The target is the Gp6-like head-tail connector protein from bacteria.

Target sequence: MSVIKLAVAKGYLDVIHNADDAKLQALLDGAEDEAAQYMNKALDDLSTDDGLPGSVVLGVMLLLQAAYQATPDDAEKLRRAAEVKLAPYRCGWGA

Starting binder, a 65-residue minibinder: SSDDEEEFRELLKLLIKILKFYKKSGKNKRKYQELLQKIQNGEVKDEEEAMKVFREITKLLDEDE

The predicted pose of the binder on its target:
């Protein structure tokens, strides 16, 4: 189960059909886990009454896109872009 | 800075993409269209306003379920 709704991800990826819902949910869960590991923070800890920060939403969507749609070369570029979005939220480095 | 403006534009692109998708296929098509029009009219000027739109989209998606 993910913090970002599957419907948001489907809208971002332009996935009209439901045939990949289980695969897409698993990849979304994985993308959120990858983002949380990178930031050393659980997404639930970042989620406030206002929701997740915009940079975190963007970062997770880029990781998901890398996993679902991208060629290997594009996936690497997307992961690097996701790191740029997530970097401001990293903690535990020297603290 | 240019990085903050780039992030804002990327966030708007994400919102526009989701809104165009659900304007065609969602149950609350008029509501999605209204939010899309708000962005296209230049009424969403910063990340705070963009995230308010994102929260409204999430709310509409919950209602569609």
């Amino acid at each position: 189960m993910s913090v970002i709704k599957l419907a948001v991800a489907k809208g971002y990826l332009d996935v009209i059909h439901n045939a990949d819902d289980a695969k897409l949910q698993a990849l979304l869960d994985g993308a959120e886990d990858e983002a949380a590991q990178y930031m050393n923070k659980a997404l639930d800890d970042l989620s406030t009454d206002d929701g997740l920060p915009g940079s975190v939403v963007l970062g997770v969507m880029l990781l998901l896109q890398a996993a679902y749609q991208a060629t290997p070369d594009d996936a690497e570029k997307l992961r690097r872009a996701a790191e740029v979005k997530l970097a401001p939220y990293r903690c535990g480095w020297g603290a | 800075s240019s990085d903050d403006e780039e992030e804002f534009r990327e966030l708007l692109k994400l919102l526009i993409k989701i809104l165009k998708f659900y304007k065609k296929s969602g149950k609350n098509k008029r509501k999605y269209q209204e939010l899309l029009q708000k962005i296209q009219n230049g009424e969403v000027k910063d990340e705070e306003e963009a995230m308010k739109v994102f929260r409204e989209i999430t709310k509409l998606l919950d209602e569609d379920e």

None of these binders has been made or tested, so every structure and every effect on binding is a computed prediction.

The first mutant combines E7Y, E10Q and D62L, and its predicted binding is far weaker than that of the starting design. It has no reliable pose on the target, so only the old contacts can guide us. In the binder's first helix, E7 hydrogen-bonds to the target's S55, while E10 lies against L58 and forms a salt bridge with K85. In the third helix, D62 pairs with the target's K5. The substitutions remove all three negative charges. Losing the pairings with the lysines is a plausible cause, though no single change can be blamed.

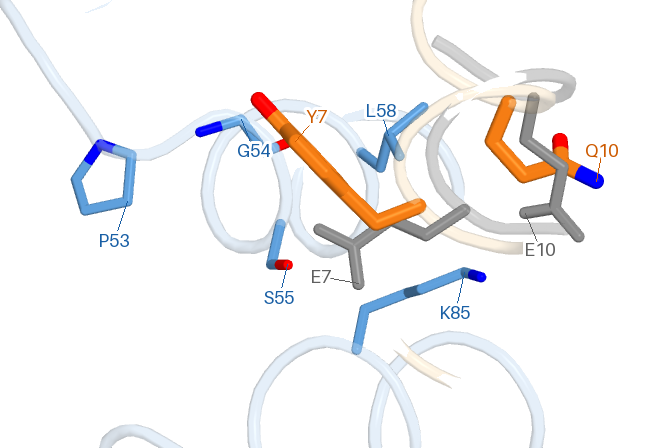
E7Y and E10Q laid onto the earlier design's pose near target P53, G54, S55, L58 and K85, with old side chains in gray, new ones in orange and target residues in blue. These views use one predicted model apiece and draw its polar contacts as dashes; some don't hold up in repeat predictions, and the text doesn't count them.

With F21N, Y22D and R55Y, the modelled interface deteriorates sharply. In the starting design, F21 spreads its ring over the target's G11, D14, V15 and I16. Its neighbour Y22 rests on the target's A7 and hydrogen-bonds to that residue's backbone, and R55 makes a similar bond to the backbone of the target's D50. The mutant cannot be placed with any certainty. Trading two rings for small polar groups probably strips away useful surface, but the loss of the arginine could matter too.

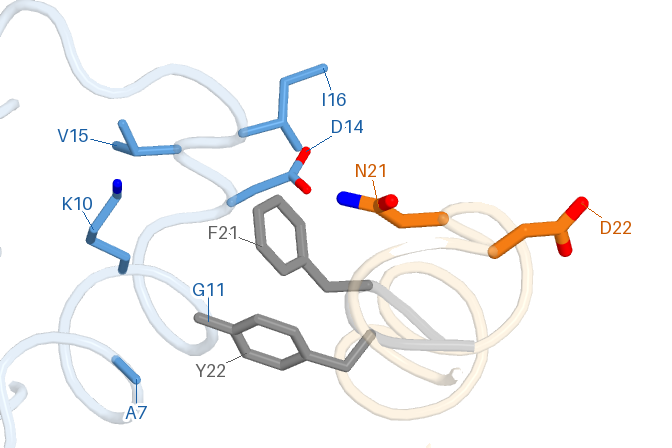
F21N and Y22D, shown with target A7, K10, G11, D14, V15 and I16.

A mutant carrying K17L, I18M and F54Y underperforms the starting design by a wide margin in silico. Originally, the binder's K17 lies along the target's Y12, I18 covers G11, and F54 sits against V8 and V57. The substitutions look mild, yet no dependable complex emerges. One suspect is the new hydroxyl at position 54, since valine side chains offer it no hydrogen-bond partner. The other two changes could just as well contribute.

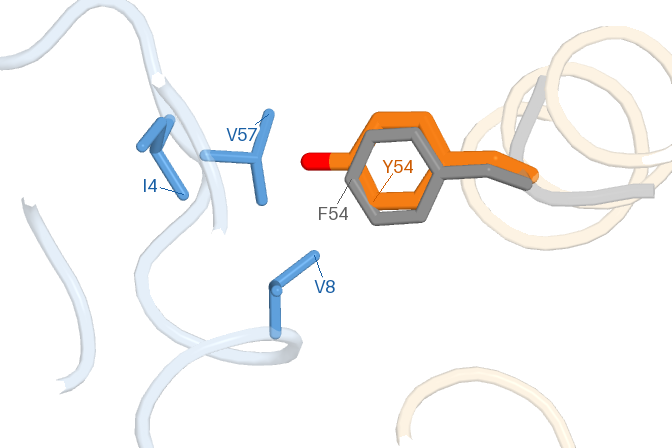
F54Y beside target I4, V8 and V57.

Next come I18L, Y22L and M51F, which together make predicted binding much weaker and leave the binder's position uncertain. The original I18 and M51 each sit over a target glycine, G11 and G54 respectively. Glycine has no side chain, so a partner can come right up to the backbone, and a change of shape may be hard to accommodate there. Leucine at 22 also cannot supply tyrosine's hydrogen bond to the target's A7. These possibilities cannot be separated in this mutant.

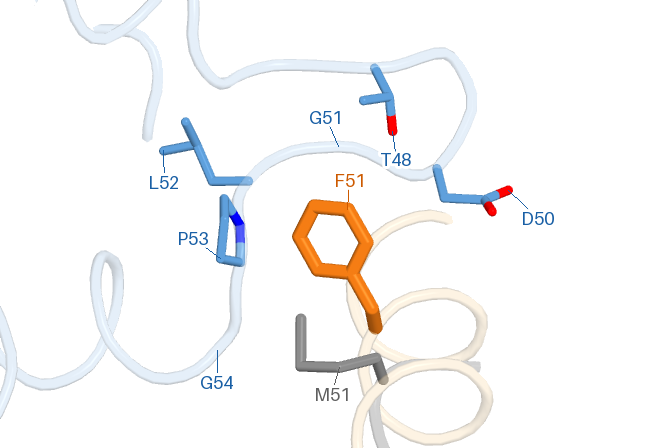
M51F with target T48, D50, G51, L52, P53 and G54.

L14N, made alone, causes a large deterioration of the modelled interface. The binder's L14 nestles among the target's Y12, L58 and M61, a largely hydrophobic patch. Asparagine is close to leucine in size, but its amide needs hydrogen bonds to make up for leaving water. The patch likely offers too few, which would explain why the mutant finds no convincing pose.

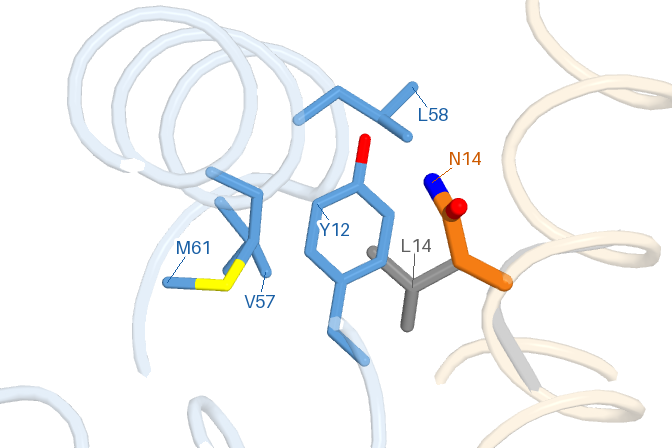
L14N laid onto the earlier design's pose, among target Y12, V57, L58 and M61.

Predicted binding is also far weaker for F54V. Valine keeps this third-helix position hydrophobic, but it is much shorter than phenylalanine and less favorable in a helix. It probably cannot reach the target's V8 and V57 as the ring does, although there is no trustworthy pose to confirm this. Being nonpolar is evidently not enough here, and the starting design remains the best design so far.

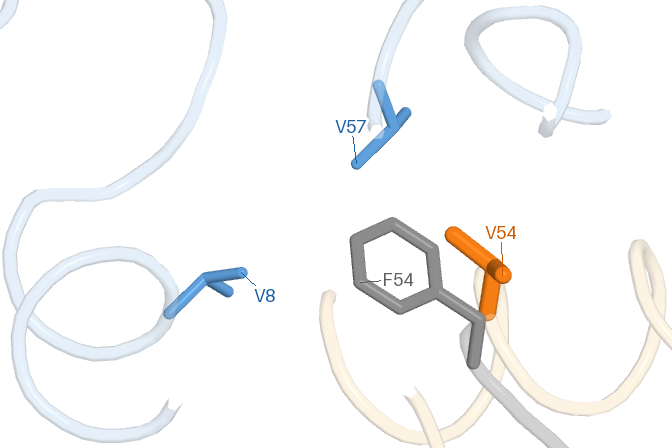
F54V facing target V8 and V57.

The L14F mutant outperforms the starting design in silico. Phenylalanine keeps leucine's contacts with the target's Y12, L58 and M61 and extends to V8 and V57, the same valines that the binder's F54 touches. The larger ring seems to fill the hydrophobic patch more completely. Elsewhere, the binder's R55 gains a salt bridge with the target's D50, while E10 slips off the target's L58 and D62 no longer lies snugly against K5. L14F is carried forward, and this mutant becomes the best design so far.

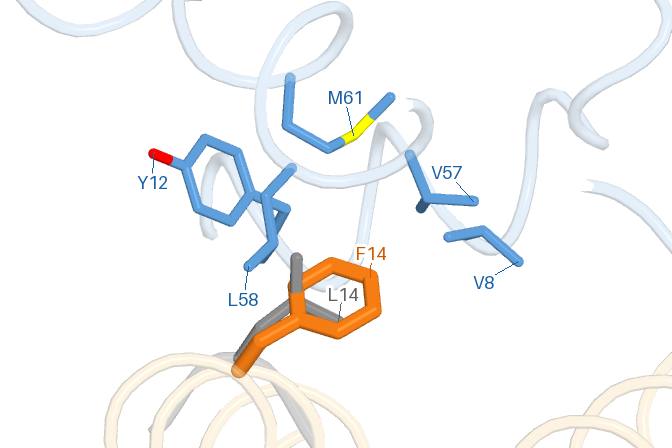
L14F surrounded by target V8, Y12, V57, L58 and M61.

On that background, R55K leaves predicted binding essentially unchanged. The arginine rests on the target's D50, hydrogen-bonds to its backbone and pairs with its charge. Lysine keeps the salt bridge, gives up the packing and moves the hydrogen bond to the backbone of the target's D49. Either long, positive side chain appears to suit this acidic loop. With nothing gained, R55 stays.

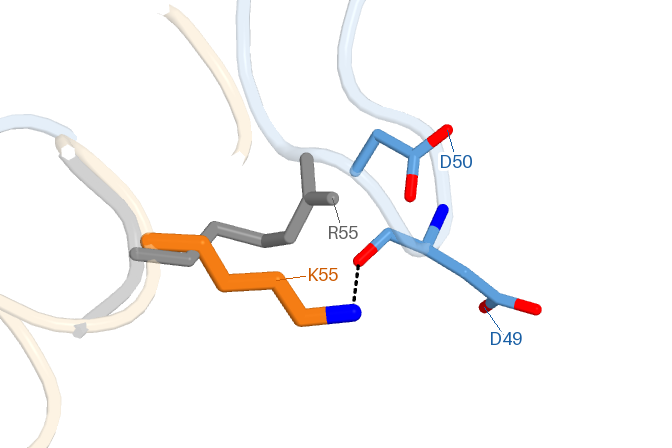
R55K next to target D49 and D50.

F14Y adds a hydroxyl to the binder's ring at position 14, and the modelled interface deteriorates severely. The phenylalanine is enclosed by the target's V8, Y12, V57, L58 and M61, whereas the tyrosine version has no reliable placement. The hydroxyl may be too bulky for the space, or it may be buried without a partner. Together with L14N, this suggests that the patch tolerates polar groups poorly.

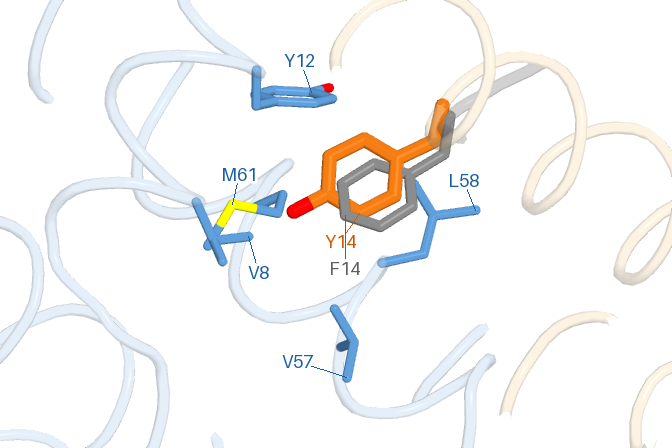
F14Y with target V8, Y12, V57, L58 and M61.

E47F, in the binder's third helix, falls far behind the best design so far in silico. The glutamate only grazes the target's G54. Phenylalanine settles against that glycine, and the binder's E7 picks up a contact with the target's K85. These added contacts do not explain the outcome, but they do show that touching more of the target is no guarantee of a better prediction. E47 is kept.

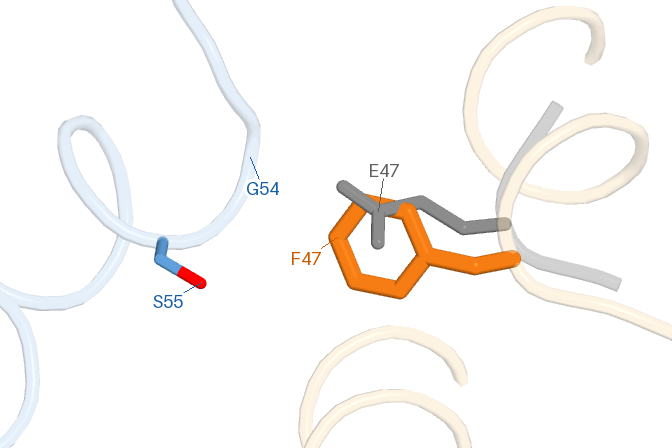
E47F near target G54 and S55.

Predicted binding becomes much weaker with Y22K, and the mutant has no well-defined pose. The binder's tyrosine offers a flat surface to the target's A7 and a hydrogen bond to its backbone. Lysine can donate hydrogen bonds, but it is flexible, lacks the ring and would bring a positive charge near the target's K10. Aspartate and leucine at this position also appeared in mutants that fared badly, albeit alongside other substitutions. All three results are consistent with a need for tyrosine's combination of ring and hydroxyl.

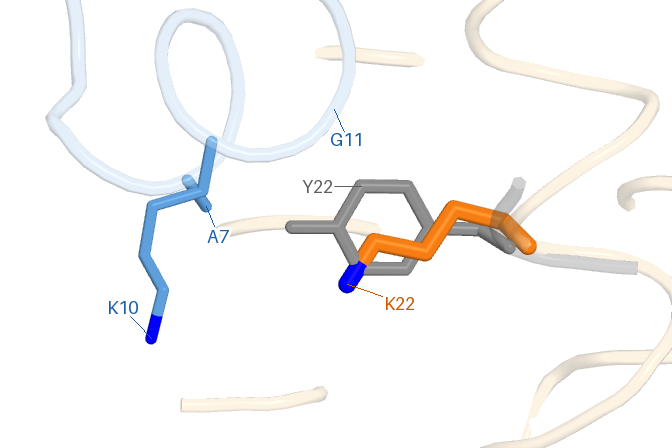
Y22K laid onto the earlier design's pose, by target A7, K10 and G11.

When the binder's K17 becomes phenylalanine in K17F, the modelled interface deteriorates greatly. Lysine is usually thought of as a charge, but it also has a long hydrocarbon stem, and here it lies against the target's Y12. A ring might seem a natural partner for that tyrosine, yet the mutant cannot be docked with confidence. Perhaps the site needs a slender side chain whose tip is comfortable in water. That would also fit the earlier mutant containing K17L.

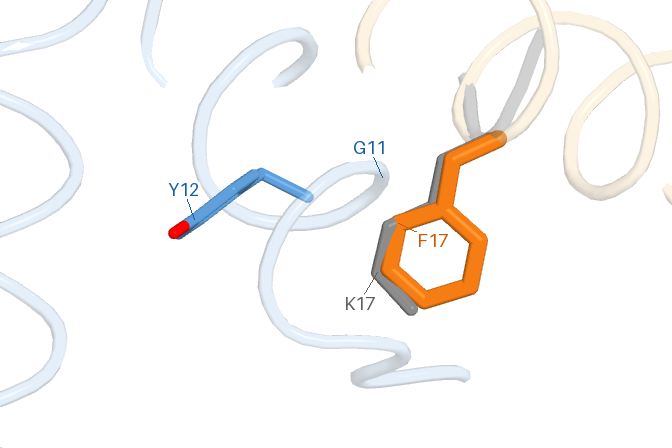
K17F laid onto the earlier design's pose, alongside target G11 and Y12.

T58N makes predicted binding stronger. Threonine and asparagine both lie against the target's K5 from the binder's third helix, so the direct contact is much the same. The differences appear nearby, where the binder's I18 now reaches the target's V8 and L61 gains contact with K5. Removing threonine's branch next to the backbone may let the helices settle a little differently, though the contacts do not establish this. T58N joins L14F in the best design so far.

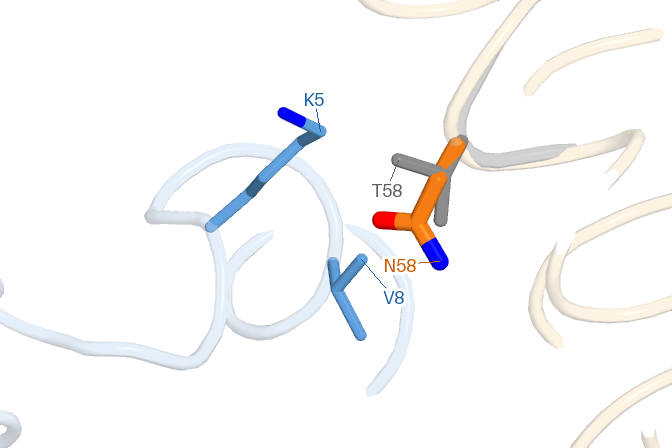
T58N with target K5 and V8.

The combination of E10D, I16T and L61I performs about as well in silico as the best design so far. The shorter aspartate at position 10 keeps the salt bridge with the target's K85 and now also nestles against it. The binder's position 16 has no lasting contact with the target as either isoleucine or threonine. At 61, isoleucine holds on to the target's A7 but loses K5. A small gain and a small loss may be cancelling, or all three changes may be neutral. This mutant is not carried forward.

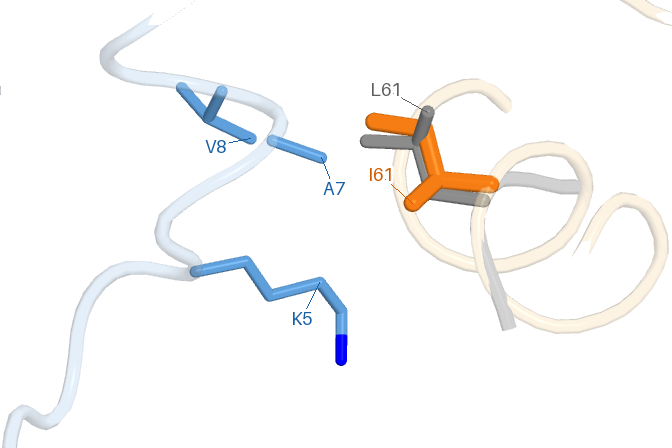
L61I beside target K5, A7 and V8.

With E7L, E10D and F21V together, the modelled interface improves. Leucine at 7 stays against the target's S55 without the hydrogen bond, and D10 again both touches K85 and pairs with its charge. Valine at 21 still covers the target's G11 and D14 but no longer reaches V15 or I16. Elsewhere, the binder's L11 gains contact with the target's G54 and L58, while I18 loses V8 and Y12, and R55 loses its salt bridge with D50.

The first helix may be seating itself more favorably around L11, but no one substitution can take the credit, and E10D has already appeared in a mutant that made no difference. What does emerge is that neither the hydrogen bond at 7 nor the ring at 21 is indispensable. All three substitutions enter the best design so far.

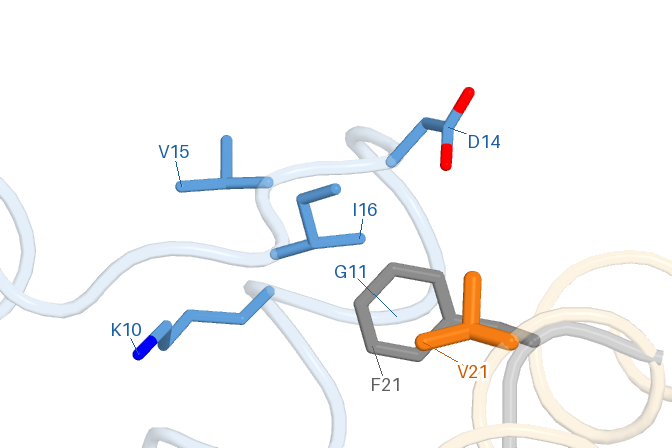
F21V shown with target K10, G11, D14, V15 and I16.

F14D yields far weaker predicted binding. It replaces the binder's ring amid the target's V8, Y12, V57, L58 and M61 with a short, charged side chain, and no credible pose remains. Aspartate would probably leave the patch unfilled and be costly to pull out of water, in line with the other polar residues tried here. F14 stays.

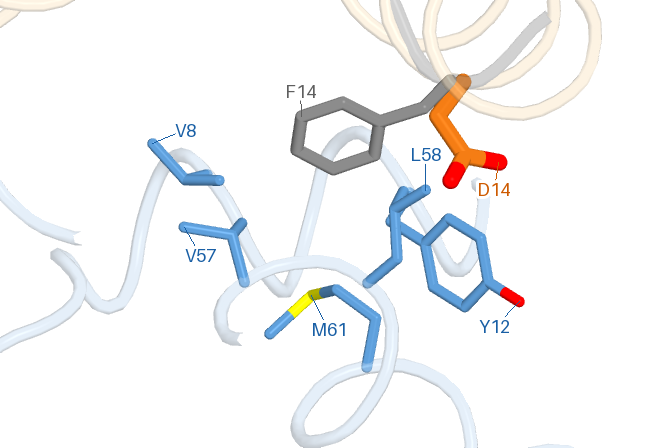
F14D laid onto the earlier design's pose, among target V8, Y12, V57, L58 and M61.

The best design overall carries E7L, E10D, L14F, F21V and T58N. It is confidently placed on the target, and its predicted binding is far stronger than that of the starting design.

Its sequence: SSDDEELFRDLLKFLIKILKVYKKSGKNKRKYQELLQKIQNGEVKDEEEAMKVFREINKLLDEDE

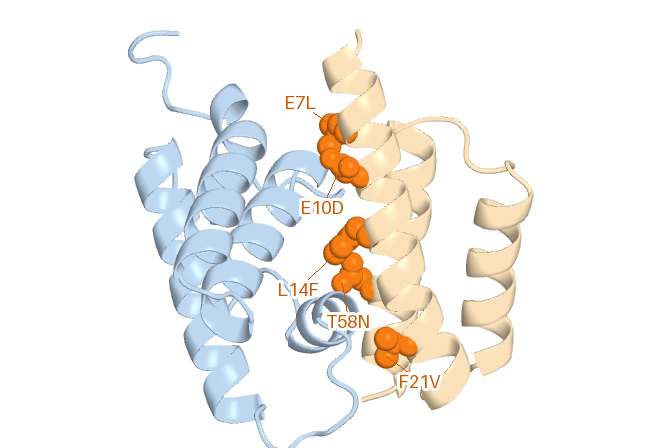
The whole final complex, with the target in pale blue, the binder in pale orange and the side chains that differ from the start as orange spheres.

The predictions favor a binder that fills the target's hydrophobic patch of V8, Y12, V57, L58 and M61 from its first and third helices. Binder position 14 does best with phenylalanine, with leucine a workable second, and position 54 favors phenylalanine too. Around them, the models favor tyrosine at 22 against the target's A7 and its backbone, and lysine at 17 along Y12. The best design also keeps the nonpolar L11, I18 and M51 over the target's glycines, G11 and G54, and has L7 against S55 and V21 against G11 and D14, though none of these was tested alone.

At the edges, the favored designs meet the target's charges with opposite ones: an acidic residue at 10 for K85, aspartate at 62 for K5, and arginine or lysine at 55 for D50. Asparagine is preferred to threonine at 58, beside the target's K5. The predictions argue against polar or charged groups at 14, even a single hydroxyl, and against shrinking 54 to valine, replacing the tyrosine at 22, or putting phenylalanine at 17 or 47.